The target is a ChrR cupin-like domain protein from Burkholderiaceae, and the binder is a nanobody. Cupin domains are typically built around a small barrel of strands. No result here comes from an experiment: the structures are computed, and so is every verdict on binding. Numbering is sequential along each chain as shown.

Target sequence: MTHKDIAIHEANAGRRLHTIEEHAWAPMLIEGTRHPGFWIIPIVDDESGAWTSYWMRLDAGAKSLFHTHASTELLFVMDGIYTDQDGTDFSPRQAVTYPAGTSHWSHSREGCTVLVVTNAESTL

Starting binder, the first parent: EVQLVESGGGLVQAGGSLRLFCAASGFTVSEYAMAWLRQAPGKRREWVALIDINDDPVYADSVKDRFTISRDNAKNTVSLQMNSLKPEDTAIYFCARYYNGIARLWGQGTQVTVSS

Here is the predicted structure of the unmutated complex.
Amino acid sequence: MTHKDIAIHEANAGRRLHTIEEHAWAPMLIEGTRHPGFWIIPIVDDESGAWTSYWMRLDAGAKSLFHTHASTELLFVMDGIYTDQDGTDFSPRQAVTYPAGTSHWSHSREGCTVLVVTNAESTL
Amino acid sequence: EVQLVESGGGLVQAGGSLRLFCAASGFTVSEYAMAWLRQAPGKRREWVALIDINDDPVYADSVKDRFTISRDNAKNTVSLQMNSLKPEDTAIYFCARYYNGIARLWGQGTQVTVSS
């Protein structure tokens, strides 16, 4: 295969900068119900279903519902501590992946901000 | 056929009030979280107020205690009462059917301009 057969698109055509702005946090919803203590800023909302990414903020003391990951989920801690149900803490600059089909709940005692990447929402 | 139509925008002096209305067709507003978003010149569209399927409202800090979201299921409408308006509230306001932090459907918007 030669490179002449592939259309070349400049990376800056269509690139988008995403920055956390304090007033942009919107409430996280699970099946139409507000999930208290969880806030979201969308980054990629690929309606083709390929993947989704968003910033997520947990207020101090926020706890997730028990949920099942429909797809592999990557979670990257930006700030604060994200704590899994077994008490394991994840700190800034750490990334954790959850395989599809796994289930848990999680929380943040003092609050945190994370990046989430997945191709489907977690099942609850 | 699914549609949201906003109305009630206009020019108002600072300290004044406006009420925005959102008429939905093609779906039942009580089955979804509904929201108002706004877009000021040169800024991204941002969330302002949301009412979930249990009629629990939540507000952005910038409008808390000044704005009230409500839903009229008999008329299939959502409204936003805006009191104590400030120049920084100037924006195009959109009604949205909201899902997990993402607006999936919105109307054409209604302009609100607050003069100082």

The target's site centers on the loop from W25 to R34, which is greasy at P27, M28 and L29 and basic at R34. Beside it lie strand residues I40, P42, D45, T52 and Y54, and the chain end around S122, T123 and L124. In the starting model, the binder's CDR2 covers the loop through L50, D52, I53 and V58. Its CDR3 places Y98 on L29, and I102 and R104 at D45. Each variant below is compared with the parent of the moment.

### Variant 1: Y98->S, N100->D

Q: Is binding to the target enhanced by the variant carrying Y98->S and N100->D, both in CDR3?

A: No, predicted binding is essentially unaltered, and the parent stays. Y98 packs on the target's L29, while S98 only grazes it. N100 brushes E121; D100 brushes L29 instead. Neighboring Y99 gains backbone hydrogen bonds with E31 and G32, which may offset the lost aromatic contact.

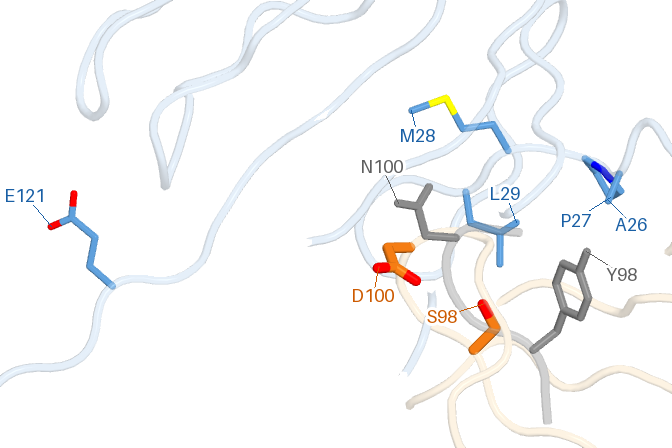
Close-up of Y98->S and N100->D, with the old side chains gray, the new ones orange and the target's A26, P27, M28, L29 and E121 blue. Only one of the repeated predictions is pictured each time, with dashes for its possible hydrogen bonds; the text counts only contacts that most of the models share.

### Variant 2: I102->F

Q: Would you be able to tell me whether I102->F, in CDR3, damages the interface between this binder and the target?

A: No, it likely benefits binding, and F102 enters the parent. I102 packs on the target's D45 alone. F102 still touches D45 and also reaches I40, P42, T52 and Y54. The larger aromatic side chain probably fills this mostly greasy patch better. Nearby, R104 gains a hydrogen bond to the backbone of D45 and packs on E47.

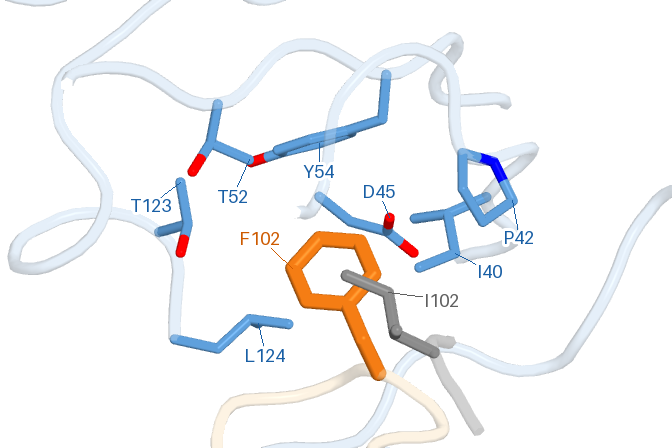
Close-up of I102->F with the target's I40, P42, D45, T52, Y54, T123 and L124.

### Variant 3: L50->F, N100->P, R104->N

Q: Suppose L50->F in CDR2 and N100->P and R104->N in CDR3 were introduced into the binder. What would happen to its binding?

A: It would probably weaken, so the parent stays. F50 keeps L50's contacts with P27 and L29 and adds A26. P100 gains a backbone hydrogen bond with G32 and packs on T123. N104, however, loses R104's salt bridge with the target's E47. Losing that positive charge beside an acid may be the cost, though the three swaps are not separated.

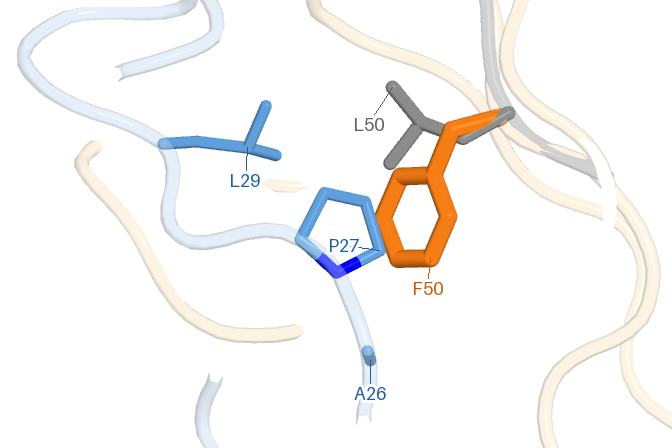
Close-up of L50->F with the target's A26, P27 and L29.

### Variant 4: I53->L, N54->I, V58->L

Q: Does combining I53->L, N54->I and V58->L, all in CDR2, improve complementarity at the interface with the target?

A: No, binding is predicted to worsen greatly, and the parent stays. L53 and L58 repeat the contacts of the residues they replace, with G32 and with P27 and R34. I54 even packs on T33, which N54 only grazes. Elsewhere, W47 leaves W25 and R104 loses its salt bridge with E47. These contacts don't account for so large a drop.

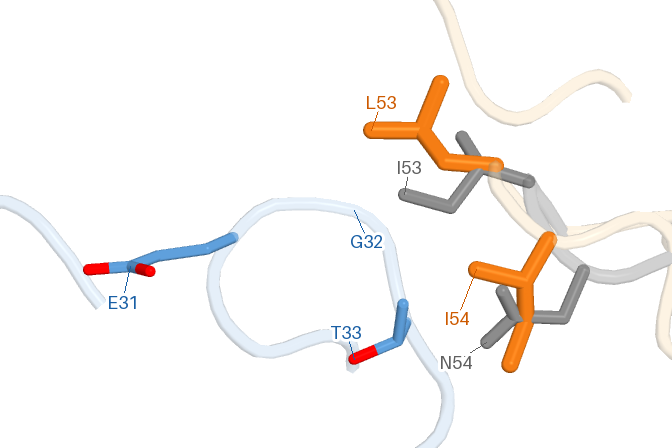
Close-up of I53->L and N54->I with the target's E31, G32 and T33.

### Variant 5: L50->M, D52->A, Y98->G

Q: Is binding to the target enhanced by the variant with L50->M and D52->A in CDR2 and Y98->G in CDR3?

A: No, it is predicted to be greatly diminished; the parent is kept. M50 holds L50's place on P27 and L29. D52 packs on T33 and hydrogen-bonds to the backbone of R34, but A52 merely grazes the loop. Y98 packs on L29, and G98 has no steady contact. The small replacements probably leave too little side chain here, but the blame can't be divided.

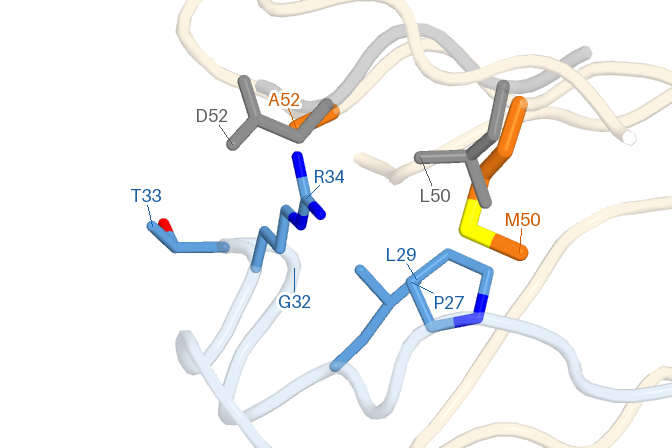
Close-up of L50->M and D52->A with the target's P27, L29, G32, T33 and R34.

### Variant 6: L50->Y, D52->N, F102->Y

Q: Would you be able to tell me whether L50->Y and D52->N in CDR2, with F102->Y in CDR3, damage the interface between this binder and the target?

A: Yes, binding likely suffers, and badly, so the parent stays. In the parent, L50 packs on P27 and L29, D52 holds T33 and R34, and F102 covers the strand patch. For the variant, the model settles on no reliable placement, so there are no new contacts to read and no swap can be singled out.

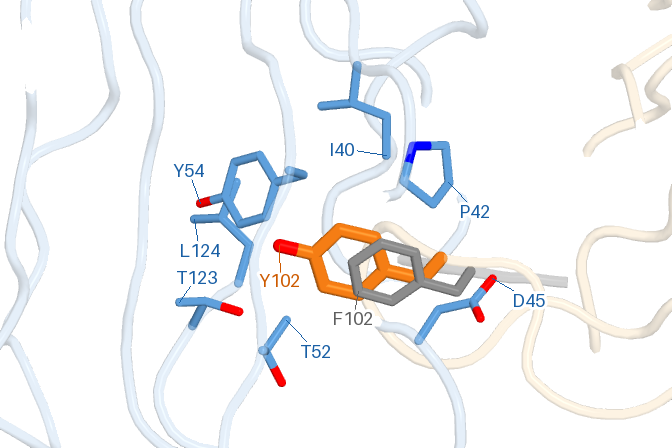
Close-up of F102->Y with the target's I40, P42, D45, T52, Y54, T123 and L124.

### Variant 7: P57->T, G101->Y

Q: Suppose P57->T in CDR2 and G101->Y in CDR3 were introduced into the binder. What would happen to its binding?

A: It would likely improve, and both swaps join the parent. Residue 57 has no steady target contact before or after. G101 only grazes L29 and I40, whereas Y101 packs on M28, I30, I40, Y54, E121 and S122 and hydrogen-bonds with S122. A large aromatic side chain with a polar hydroxyl plausibly suits this mixed surface, though the pair was not tested apart.

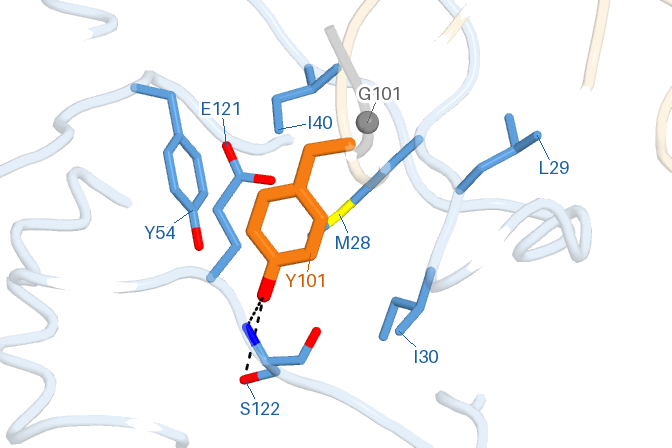
Close-up of G101->Y with the target's M28, L29, I30, I40, Y54, E121 and S122.

### Variant 8: A33->G, N54->D, N100->G

Q: Does combining A33->G in CDR1, N54->D in CDR2 and N100->G in CDR3 improve complementarity at the interface with the target?

A: Yes, binding is predicted to improve, and all three swaps join the parent. D54 hydrogen-bonds to T33, which N54 only grazes. The glycines touch less: G33 gives up A33's packing on L29, and G100 gives up N100's hydrogen bonds with E31, E121 and S122. Y99 now packs on L124. The new D54 bond may help, but the contacts don't show what the glycines add.

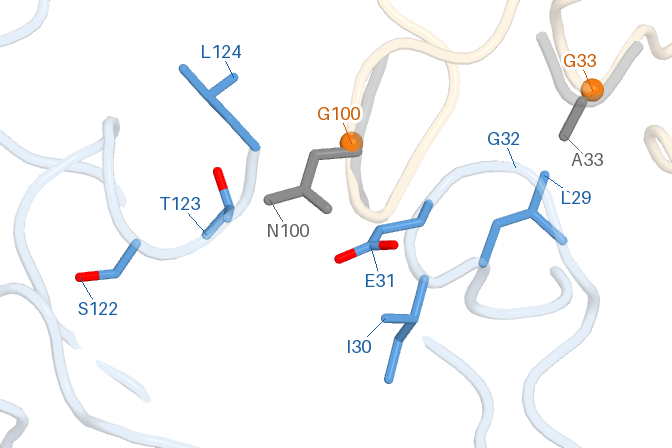
Close-up of A33->G and N100->G with the target's L29, I30, E31, G32, S122, T123 and L124.

### Variant 9: G33->K, Y99->F, Y101->I

Q: Is binding to the target enhanced by the variant with G33->K in CDR1 and Y99->F and Y101->I in CDR3?

A: No, it is predicted to be greatly diminished, and the parent stays. In the parent, G33 lies lightly against L29 and G32, Y99 packs on L124, and Y101 packs on M28, I40, Y54 and T123. The variant has no dependable modelled placement. Isoleucine does lack tyrosine's ring and hydroxyl, but the combined result can't be pinned on that.

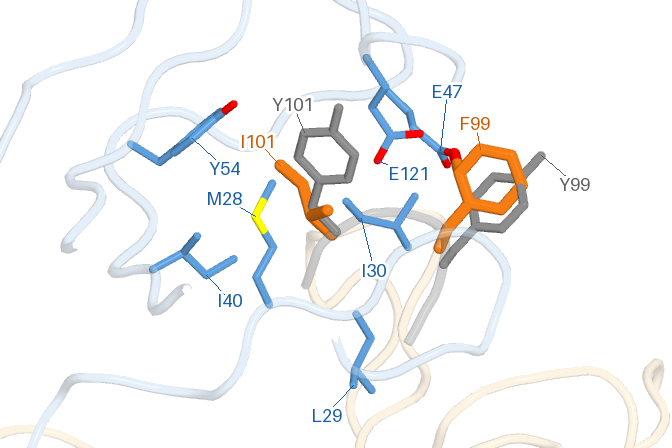
Close-up of Y99->F and Y101->I with the target's M28, L29, I30, I40, E47, Y54 and E121.

### Variant 10: G33->V, V58->S

Q: Would you be able to tell me whether G33->V in CDR1 and V58->S in CDR2 damage the interface between this binder and the target?

A: Yes, binding likely suffers severely, so the parent stays. V33 packs on L29 and G32, more than G33 does. S58 gains a hydrogen bond to R34 but loses V58's packing on P27, perhaps because serine is smaller and more polar. D54 also loses its bond to T33, and Y101 loses its contacts with T123. Which swap does the harm is unresolved.

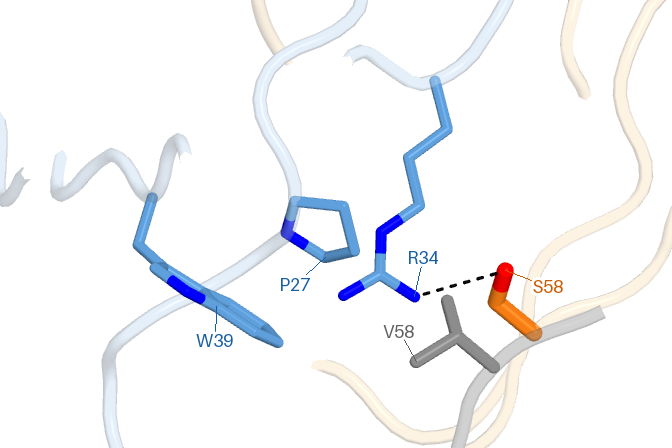
Close-up of V58->S with the target's P27, R34 and W39.

### Variant 11: D56->R, Y98->R

Q: Suppose D56->R in CDR2 and Y98->R in CDR3 were introduced into the binder. What would happen to its binding?

A: It would probably weaken a great deal; the parent is unchanged. D56 forms a salt bridge with the target's R34, and R56 only grazes that residue. Putting like charges together is a likely part of the problem. R98 still packs on L29 but trades Y98's hydrogen bond to the backbone of P27 for one to that of L29. The two effects remain tangled.

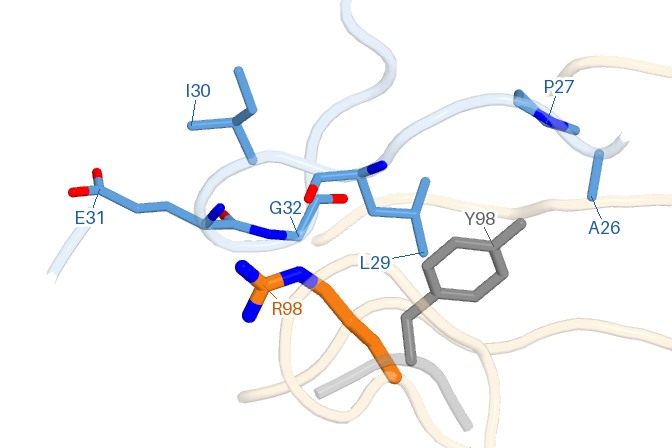
Close-up of Y98->R with the target's A26, P27, L29, I30, E31 and G32.

### Variant 12: L50->M, Y99->R

Q: Does pairing L50->M in CDR2 with Y99->R in CDR3 improve complementarity at the interface with the target?

A: No, predicted binding is unchanged, and the parent stays. M50 keeps P27 and L29 and adds R34. R99 packs on L124, as Y99 does. D54 loses its hydrogen bond to T33, while V58 and Y101 gain packing on W39 and I30. Methionine, like leucine, is apolar, which may be why the loop accepts it here.

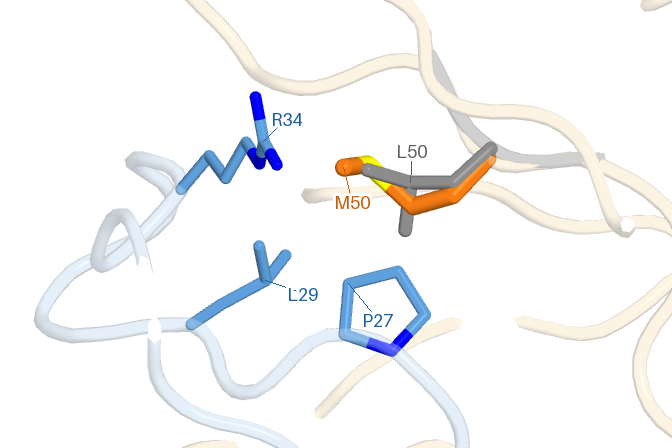
Close-up of L50->M with the target's P27, L29 and R34.

### Variant 13: G33->V, D56->E, F102->G

Q: Is binding to the target enhanced by the variant with G33->V in CDR1, D56->E in CDR2 and F102->G in CDR3?

A: No, it is predicted to be greatly diminished, and the parent is retained. There, D56 pairs with R34 and F102 packs on I40, P42 and D45. No trustworthy placement emerges for the variant. Glycine has no side chain to cover the strand patch, a plausible factor, but three swaps changed at once.

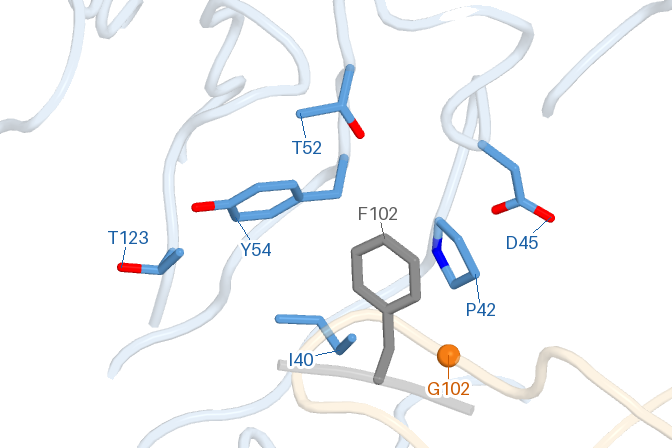
Close-up of F102->G with the target's I40, P42, D45, T52, Y54 and T123.

### Variant 14: F102->P

Q: Would you be able to tell me whether F102->P, in CDR3, damages the interface between this binder and the target?

A: Yes, binding likely suffers badly, and the parent stays. F102 packs on I40, P42 and D45; P102 only skims A26, I40 and P42. W47 also loses its packing on W39, and E46 its packing on H23. Here the swap stands alone, so the loss belongs to it. Proline is smaller and has no aromatic ring, which probably leaves the patch poorly covered.

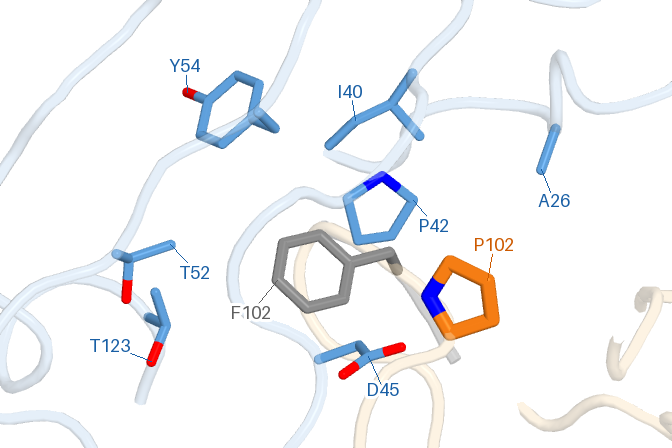
Close-up of F102->P with the target's A26, I40, P42, D45, T52, Y54 and T123.

### Variant 15: D56->E, Y99->S, F102->Y

Q: Suppose D56->E in CDR2 and Y99->S and F102->Y in CDR3 were introduced into the binder. What would happen to its binding?

A: Probably little change at all, so the parent stays. E56 loses D56's salt bridge with R34, and S99 only grazes L124. Y102 keeps F102's contacts, adds Y54 and hydrogen-bonds to T52. Tyrosine retains the aromatic ring and brings a hydroxyl, which may compensate for the losses.

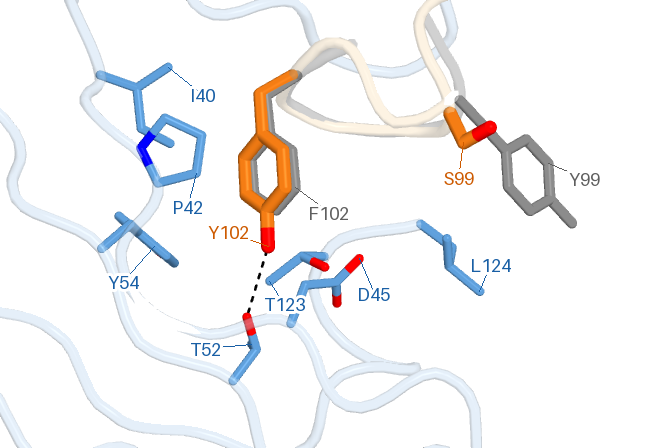
Close-up of Y99->S and F102->Y with the target's I40, P42, D45, T52, Y54, T123 and L124.

### Variant 16: G33->A, Y99->K, Y101->G

Q: Does combining G33->A in CDR1 with Y99->K and Y101->G in CDR3 improve complementarity at the interface with the target?

A: No, binding is predicted to worsen, and the parent stays. A33 packs on L29, but K99 leaves L124 for a light touch on E47. G101 gives up Y101's packing on M28, I40, Y54 and T123 and its hydrogen bonds. Losing that large side chain is a likely contributor, though not an isolated one.

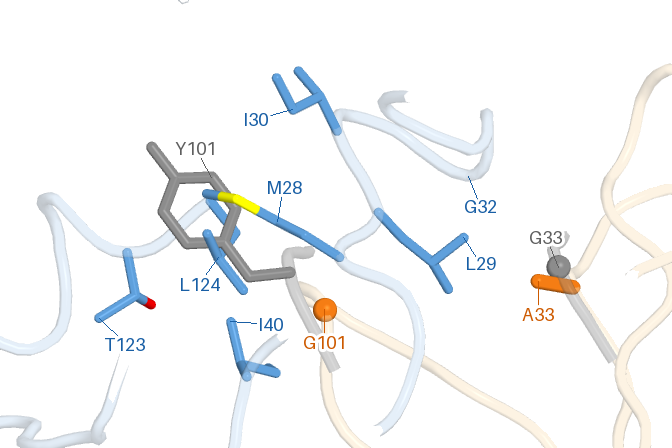
Close-up of G33->A and Y101->G with the target's M28, L29, I30, G32, I40, T123 and L124.

### Variant 17: D54->S, Y98->F, R104->K

Q: Is binding to the target enhanced by the variant with D54->S in CDR2 and Y98->F and R104->K in CDR3?

A: No, it is predicted to be diminished, and the parent stands. S54 only grazes T33, losing D54's hydrogen bond. F98 still packs on L29 but, without a hydroxyl, loses Y98's bond to the backbone of P27. K104 keeps the salt bridge with D45 but not R104's hydrogen bond to T123. Fewer polar contacts may explain the drop, with no single swap to blame.

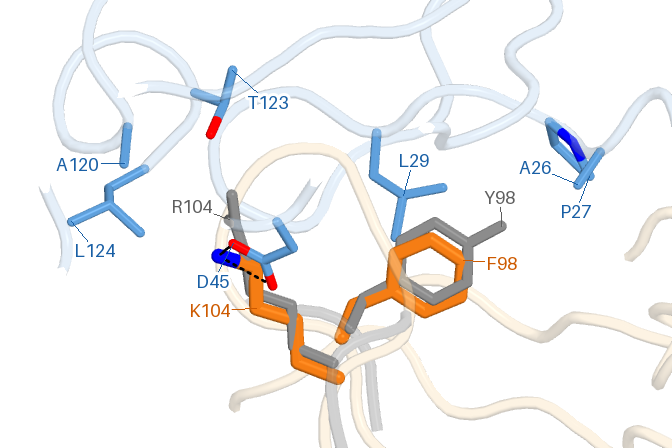
Close-up of Y98->F and R104->K with the target's A26, P27, L29, D45, A120, T123 and L124.

### The overall best

The best design is the parent formed at variant 8. It carries A33->G, N54->D, P57->T, N100->G, G101->Y and I102->F, and is predicted to bind far better than the start.

Final binder: EVQLVESGGGLVQAGGSLRLFCAASGFTVSEYGMAWLRQAPGKRREWVALIDIDDDTVYADSVKDRFTISRDNAKNTVSLQMNSLKPEDTAIYFCARYYGYFARLWGQGTQVTVSS

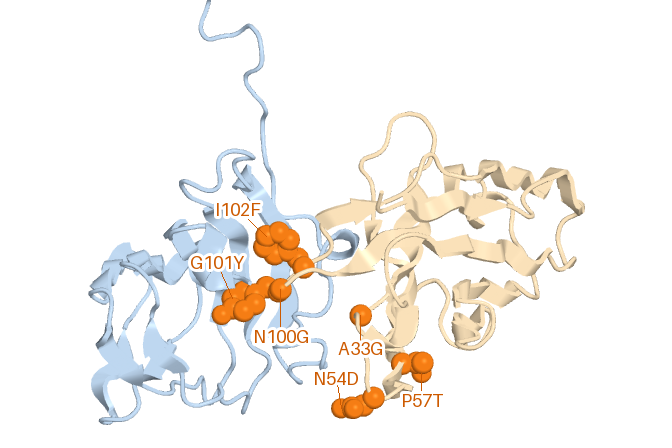
The whole final complex, with the target pale blue, the binder pale orange and the side chains that differ from the start as orange spheres.

### What this target wants from a binder

The predictions favor an aromatic side chain at 102, set against I40, P42 and D45. Phenylalanine has the clearest support; tyrosine holds level in one combination but falls in another. Proline is the clearest thing to avoid, and glycine also fails in company. At 101, tyrosine looks best for the surface between M28 and T123, since glycine and isoleucine appear only in weaker combinations.

Over the greasy loop, an apolar residue suits 50: leucine is safest, and methionine is tolerated once. Valine at 58 and tyrosine at 98 are sensible to keep, although serine at 98 costs little in the early parent.

Charge should complement the target. Aspartate at 52 and 56 faces R34, and arginine at 56 is best avoided; glutamate there loses the salt bridge without a clear penalty in one combination. Aspartate at 54 can bond T33, but losing that bond is not always costly. Arginine at 104 suits the acidic D45 and E47, while asparagine and lysine there come only with weaker sets.

Glycine at 33 is favored, as every bulkier replacement sits in a losing combination, though never alone. Position 99 is more forgiving: arginine and serine both appear in variants that hold level.